Nanobody variants against a bacterial stress-response A/B barrel domain-containing protein

Target sequence: MTKHYGMFQFKEGVTEEEITLCFVTMKAMVGKIPGLLNMEYGPYDSTEGLNDGYTHGFIMDFESPEAREAYLPHPIHEEVKALVVPKLERVVVFDFNI

Starting nanobody, numbered sequentially along the chain: QVQLVESGGGVVQPGRSLRLSCAASGFTLIRLLLGWYRQAPGKQRELVAQIFSVLGSANYADSVKGRFTISRDNSKNTMYLQMNSLKPEDTAVYYCAAIRALGLFFSSTYWGQGTQVTVSS

Predicted structure:
């Protein structure tokens, strides 16, 4: 199983409703892109403050590294990025196998 | 040259319908996120509808759900907004937009010129 983990910092002025739409739309990819098994997401909620300004995180489960590689150029993913990317100030992604 | 051109706006009575069209030239609408936005006088531009053609879904503003339908015709490189049961609150300039992500850090947005919709008795 491959974990595709990311963190977002949204641009100034992006509303909570817009953020929710981004993540709901990302989650809708589950079951429509082969080998994308699950996605979870949420806002940063720790008092430690070690988030470096990133405000939200997500993690996706892929059945294999090959499934994750096929996801990257997938047309559904490209459409969803067109919703999400314009709202981002920064993004970081960290992928690993279990 | 890349262009989006809206048409189909006009003045109509409450309860009537209009169909807006947005034709693209110089590029294809395939694999782009397509949407309709509107801006009423003195208000910010707001999203009305988006269509995720490959994902197979559409999103609508709450104020237009059940009344408006977004669609596309790839053979004509055109998208549409069917607006039924129009209300005075729908009065605005309507813009079509096409958005492409360029990796994880950039995007390009193409906007049409806008078409006026006025709903009044």
């Amino acid at each position: 199983m491959t974990k595709h983990y990311g963190m977002f910092q949204f641009k100034e002025g992006v509303t909570e409703e817009e953020i929710t739409l981004c993540f709901v739309t990302m989650k809708a990819m589950v079951g429509k892109i082969p080998g994308l098994l699950n996605m979870e997401y949420g806002p940063y909620d720790s008092t430690e403050g070690l988030n470096d300004g990133y405000t939200h995180g997500f993690i996706m489960d892929f059945e294999s590294p090959e499934a994750r590689e096929a996801y990257l150029p997938h047309p559904i993913h490209e459409e969803v990025k067109a919703l999400v990317v314009p709202k981002l100030e920064r993004v970081v992604v960290f992928d690993f196998n279990i | 040259q890349v262009q989006l051109v809206e048409s189909g706006g006009g003045v109509v009575q409450p309860g009537r319908s209009l169909r807006l069209s947005c034709a693209a030239s110089g590029f294809t609408l395939i694999r782009l996120l397509l949407g309709w936005y509107r801006q009423a006088p003195g208000k910010q531009r707001e999203l009305v509808a988006q269509i995720f053609s490959v994902l197979g879904s559409a999103n609508y503003a709450d104020s237009v759900k059940g009344r408006f339908t977004i669609s596309r015709d790839n053979s004509k490189n055109t998208m549409y907004l069917q607006m039924n049961s129009l209300k005075p609150e729908d009065t605005a300039v309507y813009y079509c937009a096409a958005i492409r992500a360029l990796g994880l850090f950039f995007s390009s947005t193409y906007w049409g010129q806008g078409t006026q919709v006025t709903v009044s008795s």

All structures described here were modeled, and every effect on binding is a prediction drawn from them, not a measurement.

1. V54L in CDR2 raised predicted affinity and was carried forward. Like valine, the leucine lay against the target's helical residues P75, I76 and E79, and its backbone hydrogen-bonded to E79. With the partners unchanged, the longer side chain may simply have covered the same patch more closely.

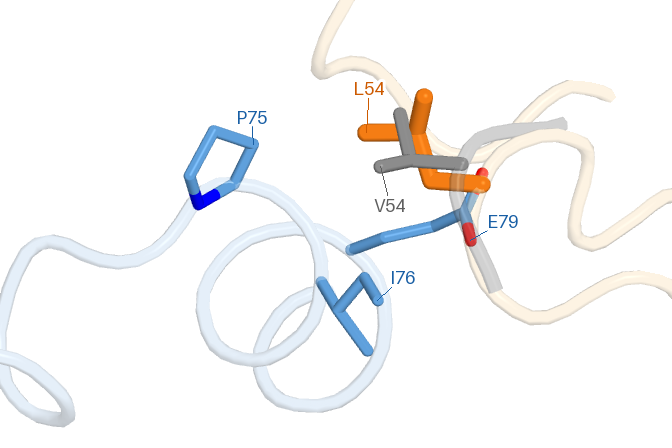
V54L is shown with the old side chain in gray, the new one in orange and target residues P75, I76 and E79 in blue. The close-ups each come from a single predicted structure, whose polar contacts are dashed; some don't hold up in repeat predictions, and the text doesn't count them.

2. F52N in CDR2 ranked far worse than the best design so far and was dropped. The phenylalanine had rested on target T25, E79 and L83, whereas the asparagine variant could not be placed reliably on the target. A small polar amide was probably a poor substitute for the ring's nonpolar surface.

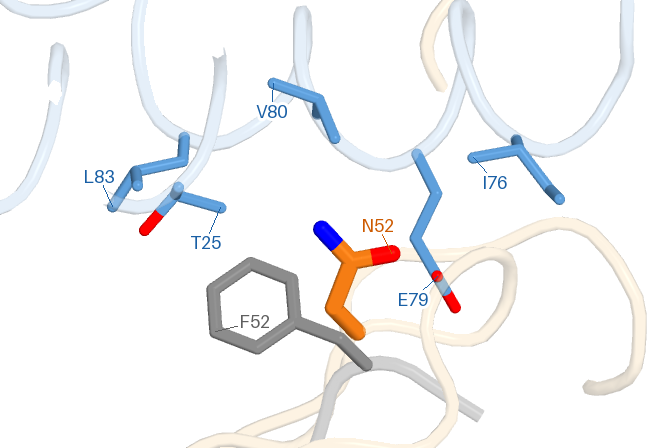
F52N is overlaid on the earlier design's pose, beside target T25, I76, E79, V80 and L83.

3. With A101G in CDR3, predicted affinity was lower, so alanine stayed. Its methyl group had met target K81 and V85, while glycine only grazed E78 and A82. Binder S107 lost target P86, although binder L104 and F105 gained target V91 and R90, respectively. Glycine may have both removed useful packing and loosened the loop.

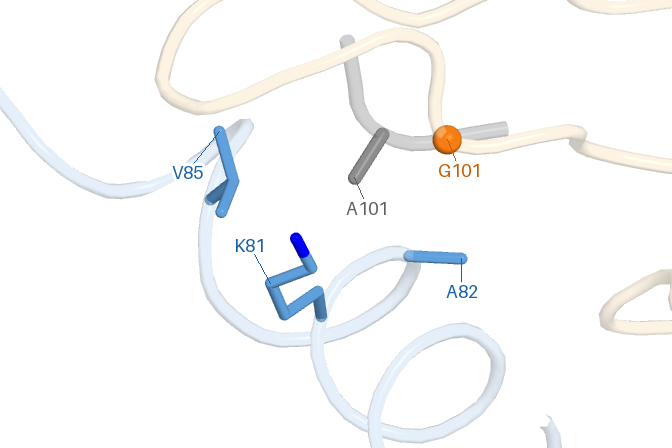
A101G appears with target K81, A82 and V85.

4. F52R gave much lower predicted affinity and was set aside. In place of the ring's packing against target T25, E79 and L83, there was no dependable model of the complex. Arginine could in principle pair with E79, but burying a charge on this partly nonpolar surface was likely too costly.

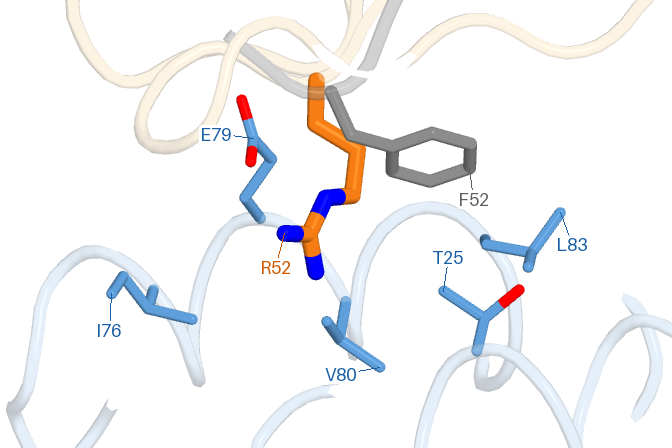
F52R is laid onto the earlier design's pose, with target T25, I76, E79, V80 and L83.

5. S108E in CDR3 left the ranking essentially unchanged and was not adopted. Neither serine nor glutamate kept a consistent contact with the target, which may be why the added charge mattered so little.

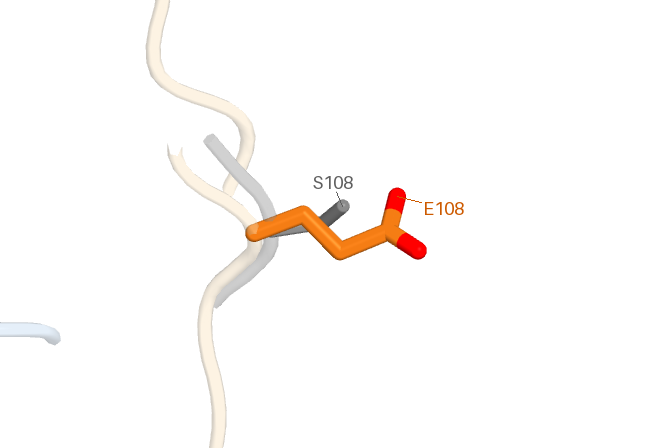
S108E is shown with no target residue near enough to draw.

6. S107I in CDR3 ranked about level with the best design so far, and serine was retained. Isoleucine kept the contact with target P86 and added V85, while binder A101 shifted from target V85 to A82. The new packing may have been more a redistribution than a gain.

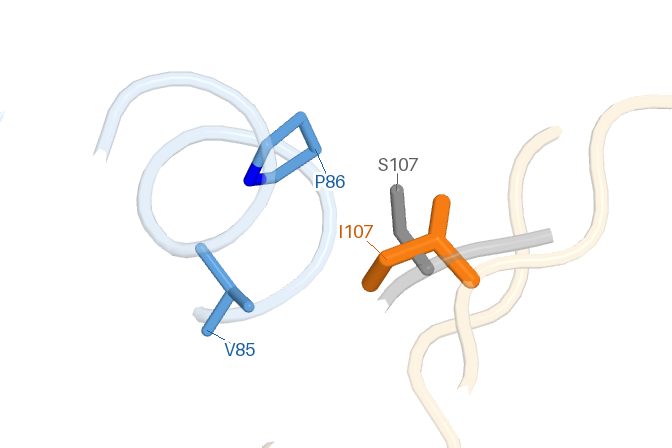
S107I is drawn next to target V85 and P86.

7. R31H+A101D, in CDR1 and CDR3, ranked far worse, and neither mutation was kept. Binder R31 had leaned on target P75, and binder A101 on target K81 and V85, but the variant's placement was uncertain. Aspartate may have been unfavorable near target E78 and V85 despite the neighboring lysine, though its effect could not be separated from the histidine's.

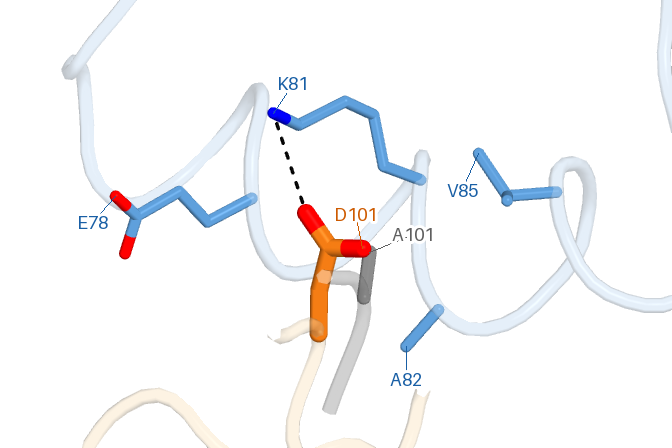
A101D is shown among target E78, K81, A82 and V85.

8. Predicted affinity fell steeply with F52D, which was discarded. No reliable bound arrangement replaced the one in which phenylalanine met target T25, E79 and L83. Aspartate removed nonpolar bulk and would have brought a negative charge near E79, either of which could explain the loss.

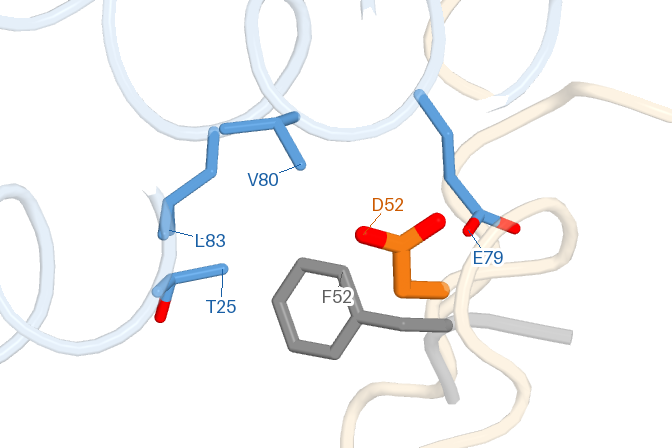
F52D is superimposed on the earlier design's pose, near target T25, E79, V80 and L83.

9. F52L ranked better and joined V54L in the best design so far. Leucine still touched target E79, but in this model it met V80 where the ring had met T25 and L83. A smaller, flexible side chain that remained hydrophobic seems to have fitted this helical surface more comfortably.

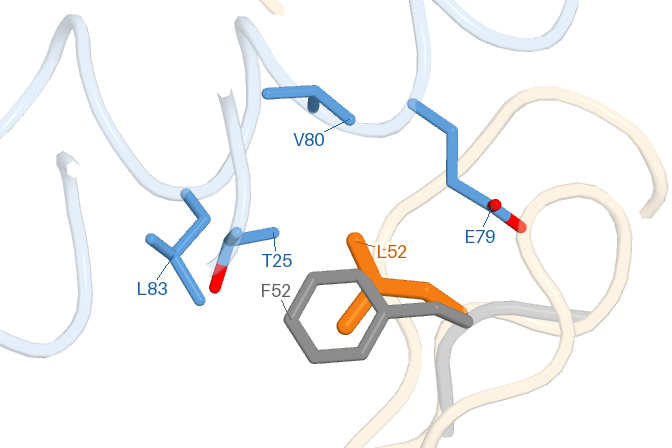
F52L appears beside target T25, E79, V80 and L83.

10. L33V+G103E, in CDR1 and CDR3, had far lower predicted affinity and was not carried forward. Binder L33 had covered target A82 and L83, and binder G103 had brushed target K81 and V85. The variant gave no trustworthy complex. Valine may have been too short, or glutamate may have disturbed the loop, but the pair left the cause unresolved.

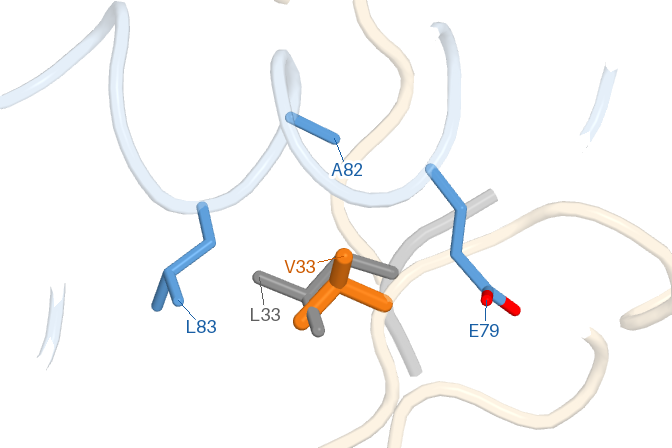
L33V is drawn with target E79, A82 and L83.

11. L52I ranked far worse, so leucine remained. Isoleucine contacted target T25 instead of E79 and V80, and the backbone of binder L55 lost its hydrogen bond to target E79. The two side chains are equal in size and similarly hydrophobic, which points to shape: isoleucine's branch next to the backbone may have displaced CDR2.

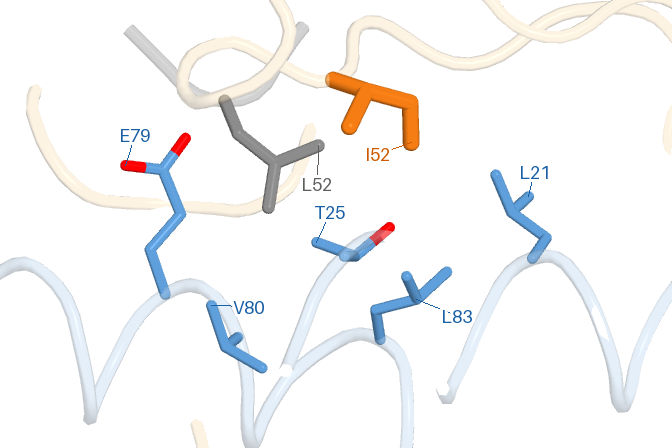
L52I is shown with target L21, T25, E79, V80 and L83.

12. L33K sharply lowered predicted affinity and was rejected. Leucine had sat on target A82 and L83, and with lysine the nanobody's position could not be established. Those two nonpolar side chains offer nothing to compensate a charged amine, a plausible reason for the decline.

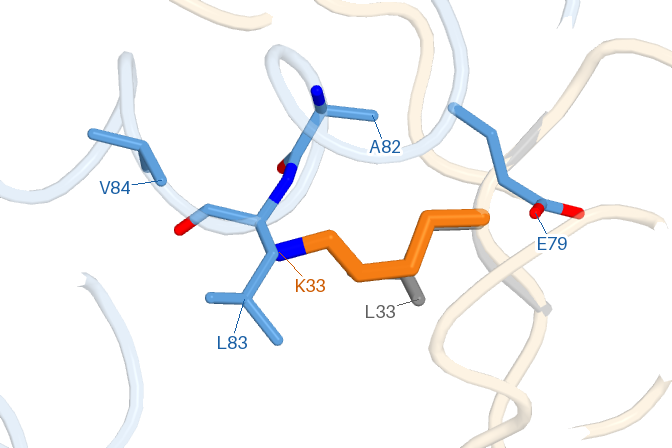
L33K is placed on the earlier design's pose, alongside target E79, A82, L83 and V84.

13. For R31G+F105L, in CDR1 and CDR3, predicted affinity was higher, and both mutations were kept. Binder position 31 exchanged packing on target P75 for a backbone-to-backbone hydrogen bond with target E79. Binder position 105 went from resting on target V91 to skimming V85. Elsewhere, binder S53 gained a hydrogen bond to target E79, and binder A101 lost target V85. Binder L55 lost target M29 and now lay against target K32 instead of hydrogen-bonding to it. Glycine may have let CDR1 approach the helix more closely, but this variant alone could not apportion the gain.

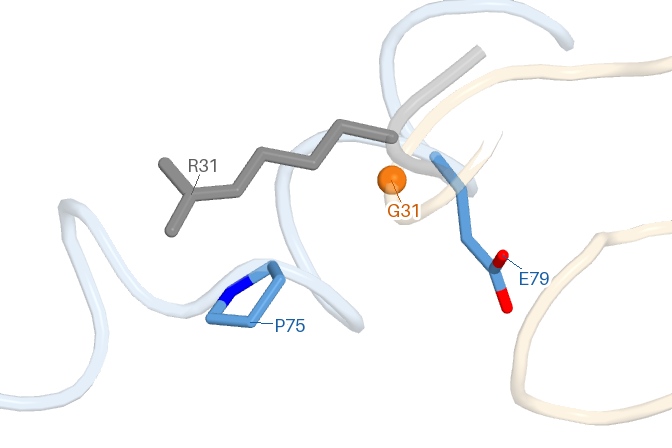
R31G appears with target P75 and E79.

14. A101I ranked worse and was left out. Where alanine had met only target K81, isoleucine also reached A82 and V85, yet the backbone hydrogen bond between binder G31 and target E79 disappeared. The extra bulk may have propped the nanobody away from the helix. Together with A101G, this suggested that a methyl group was about the size the site accommodated best.

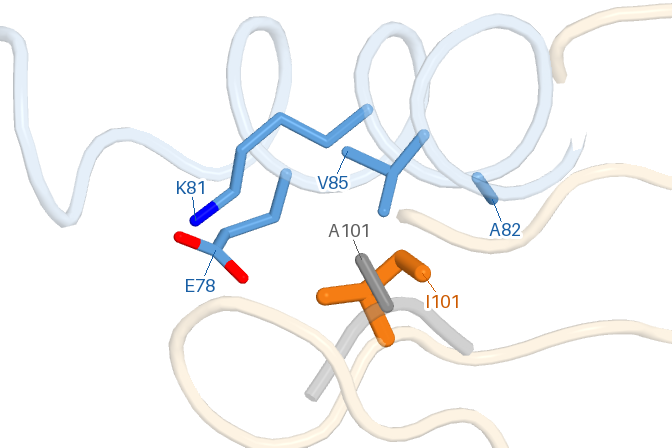
A101I is drawn among target E78, K81, A82 and V85.

15. L52F, a return to the starting residue, lowered predicted affinity, and leucine was kept. Both side chains touched target T25 and E79 in this background, but leucine reached V80 whereas phenylalanine reached L83. The preference for leucine thus survived the changes in the other loops, perhaps because of its fit toward V80.

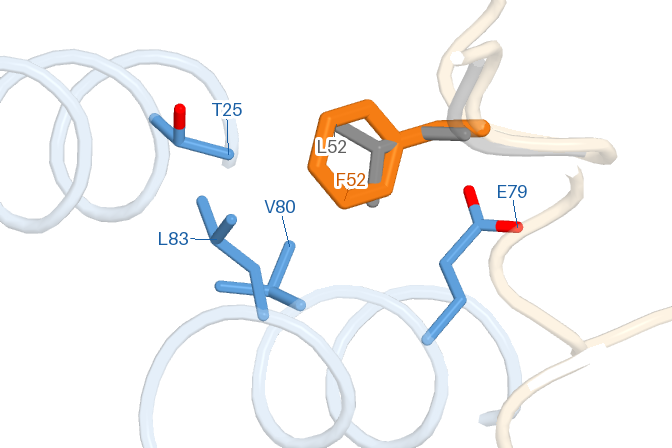
L52F is shown beside target T25, E79, V80 and L83.

16. L55D+F106R, in CDR2 and CDR3, ranked much worse and was dropped. Aspartate kept the backbone hydrogen bond to target E79 and formed a salt bridge with K32 in a target loop, but gave up leucine's packing on K32 and I76. Binder L54 also lost target I76, and binder G31 lost its bond to target E79, although binder A101 regained target V85. Binder position 106 only grazed V85 with either side chain. Uncovering the hydrophobic I76 probably outweighed the salt bridge, though a cost from the arginine could not be excluded.

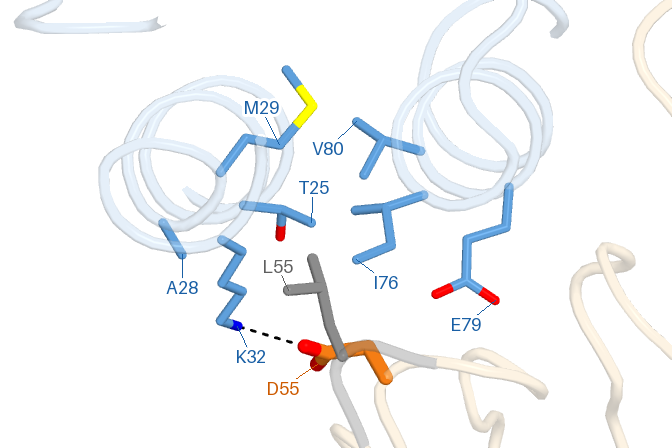
L55D appears with target T25, A28, M29, K32, I76, E79 and V80.

17. S107Y gave higher predicted affinity and entered the best design so far. Serine had made only glancing contact with target P86, while tyrosine settled against it. Aromatic rings often stack well on proline, which may explain why tyrosine helped where isoleucine, in an earlier background, had made no clear difference.

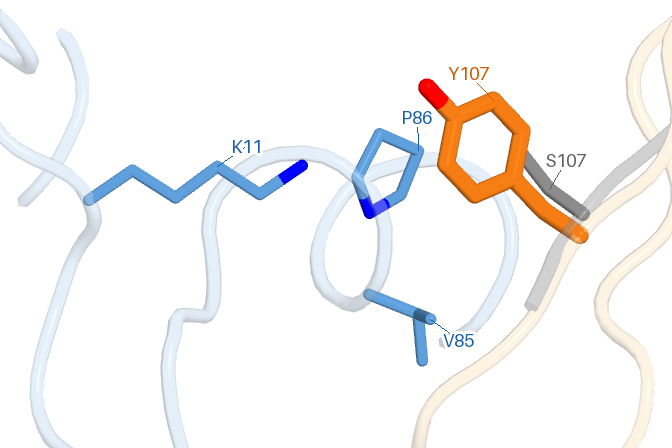
S107Y is drawn near target K11, V85 and P86.

18. G31R ranked worse, so glycine stayed. The restored arginine touched target P75 again, but the backbone bond from binder position 31 to target E79 was lost, as was a hydrogen bond from binder S53 to E79. Binder L52 gained target V80, and binder L55 moved from target K32 to A28 and M29. This reversal isolated a benefit of glycine, probably through the bonds around E79, while leaving the contribution of F105L unknown.

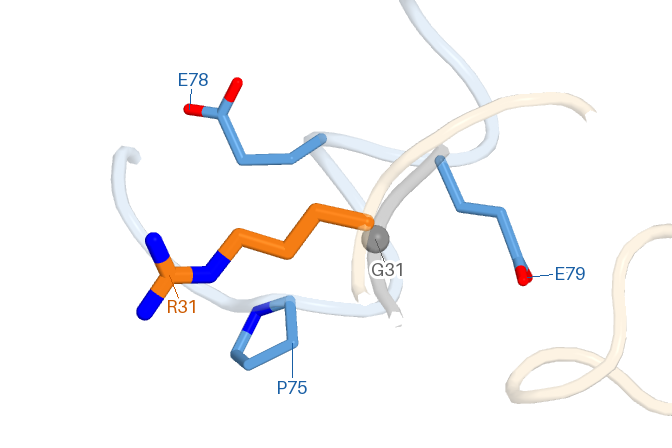
G31R is shown with target P75, E78 and E79.

The best design overall was variant 17, which carried R31G+F52L+V54L+F105L+S107Y. It ranked far better than the starting nanobody, and its interface was predicted with confidence.

Final sequence: QVQLVESGGGVVQPGRSLRLSCAASGFTLIGLLLGWYRQAPGKQRELVAQILSLLGSANYADSVKGRFTISRDNSKNTMYLQMNSLKPEDTAVYYCAAIRALGLLFYSTYWGQGTQVTVSS

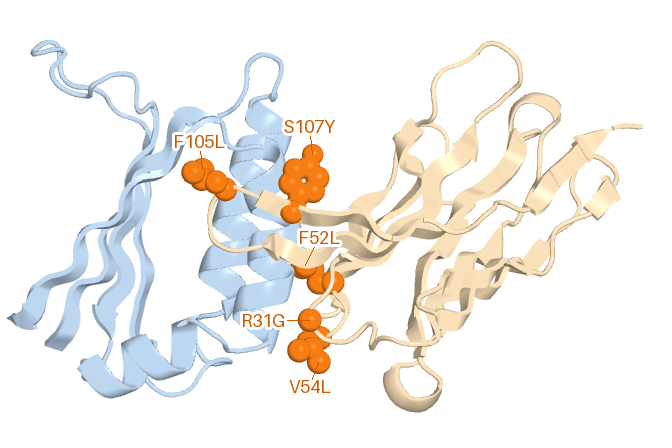
The whole final complex is shown with the target in pale blue, the binder in pale orange and the side chains that differ from the start as orange spheres.

Overall, the predictions favored a binder that surrounded target E79 with hydrogen bonds and covered the neighboring helical surface with nonpolar side chains. In the final model, those bonds came from the backbones of binder G31, S53, L54 and L55, with a further one from S53. Glycine was preferred to arginine at binder position 31. Leucine was favored at position 52 against target E79, at 54 against target P75 and I76, and at 33 against target A82 and L83. It probably also suited position 55, against target K32 and I76, though that position was changed only in a pair.

In CDR3, the predictions favored a small alanine at 101 beside target K81 and an aromatic tyrosine at 107 on target P86. Binder N59 touched target L21, binder I99 touched target A82, and binder L105 reached the target's strand residues R90 and V91 in the final model, but none was varied alone. The changes to avoid, by these predictions, were polar or charged residues at binder position 52, isoleucine there, lysine at 33, and either glycine or a bulky side chain at 101. Added packing or a new salt bridge did not improve the ranking when it came with the loss of a hydrogen bond to target E79.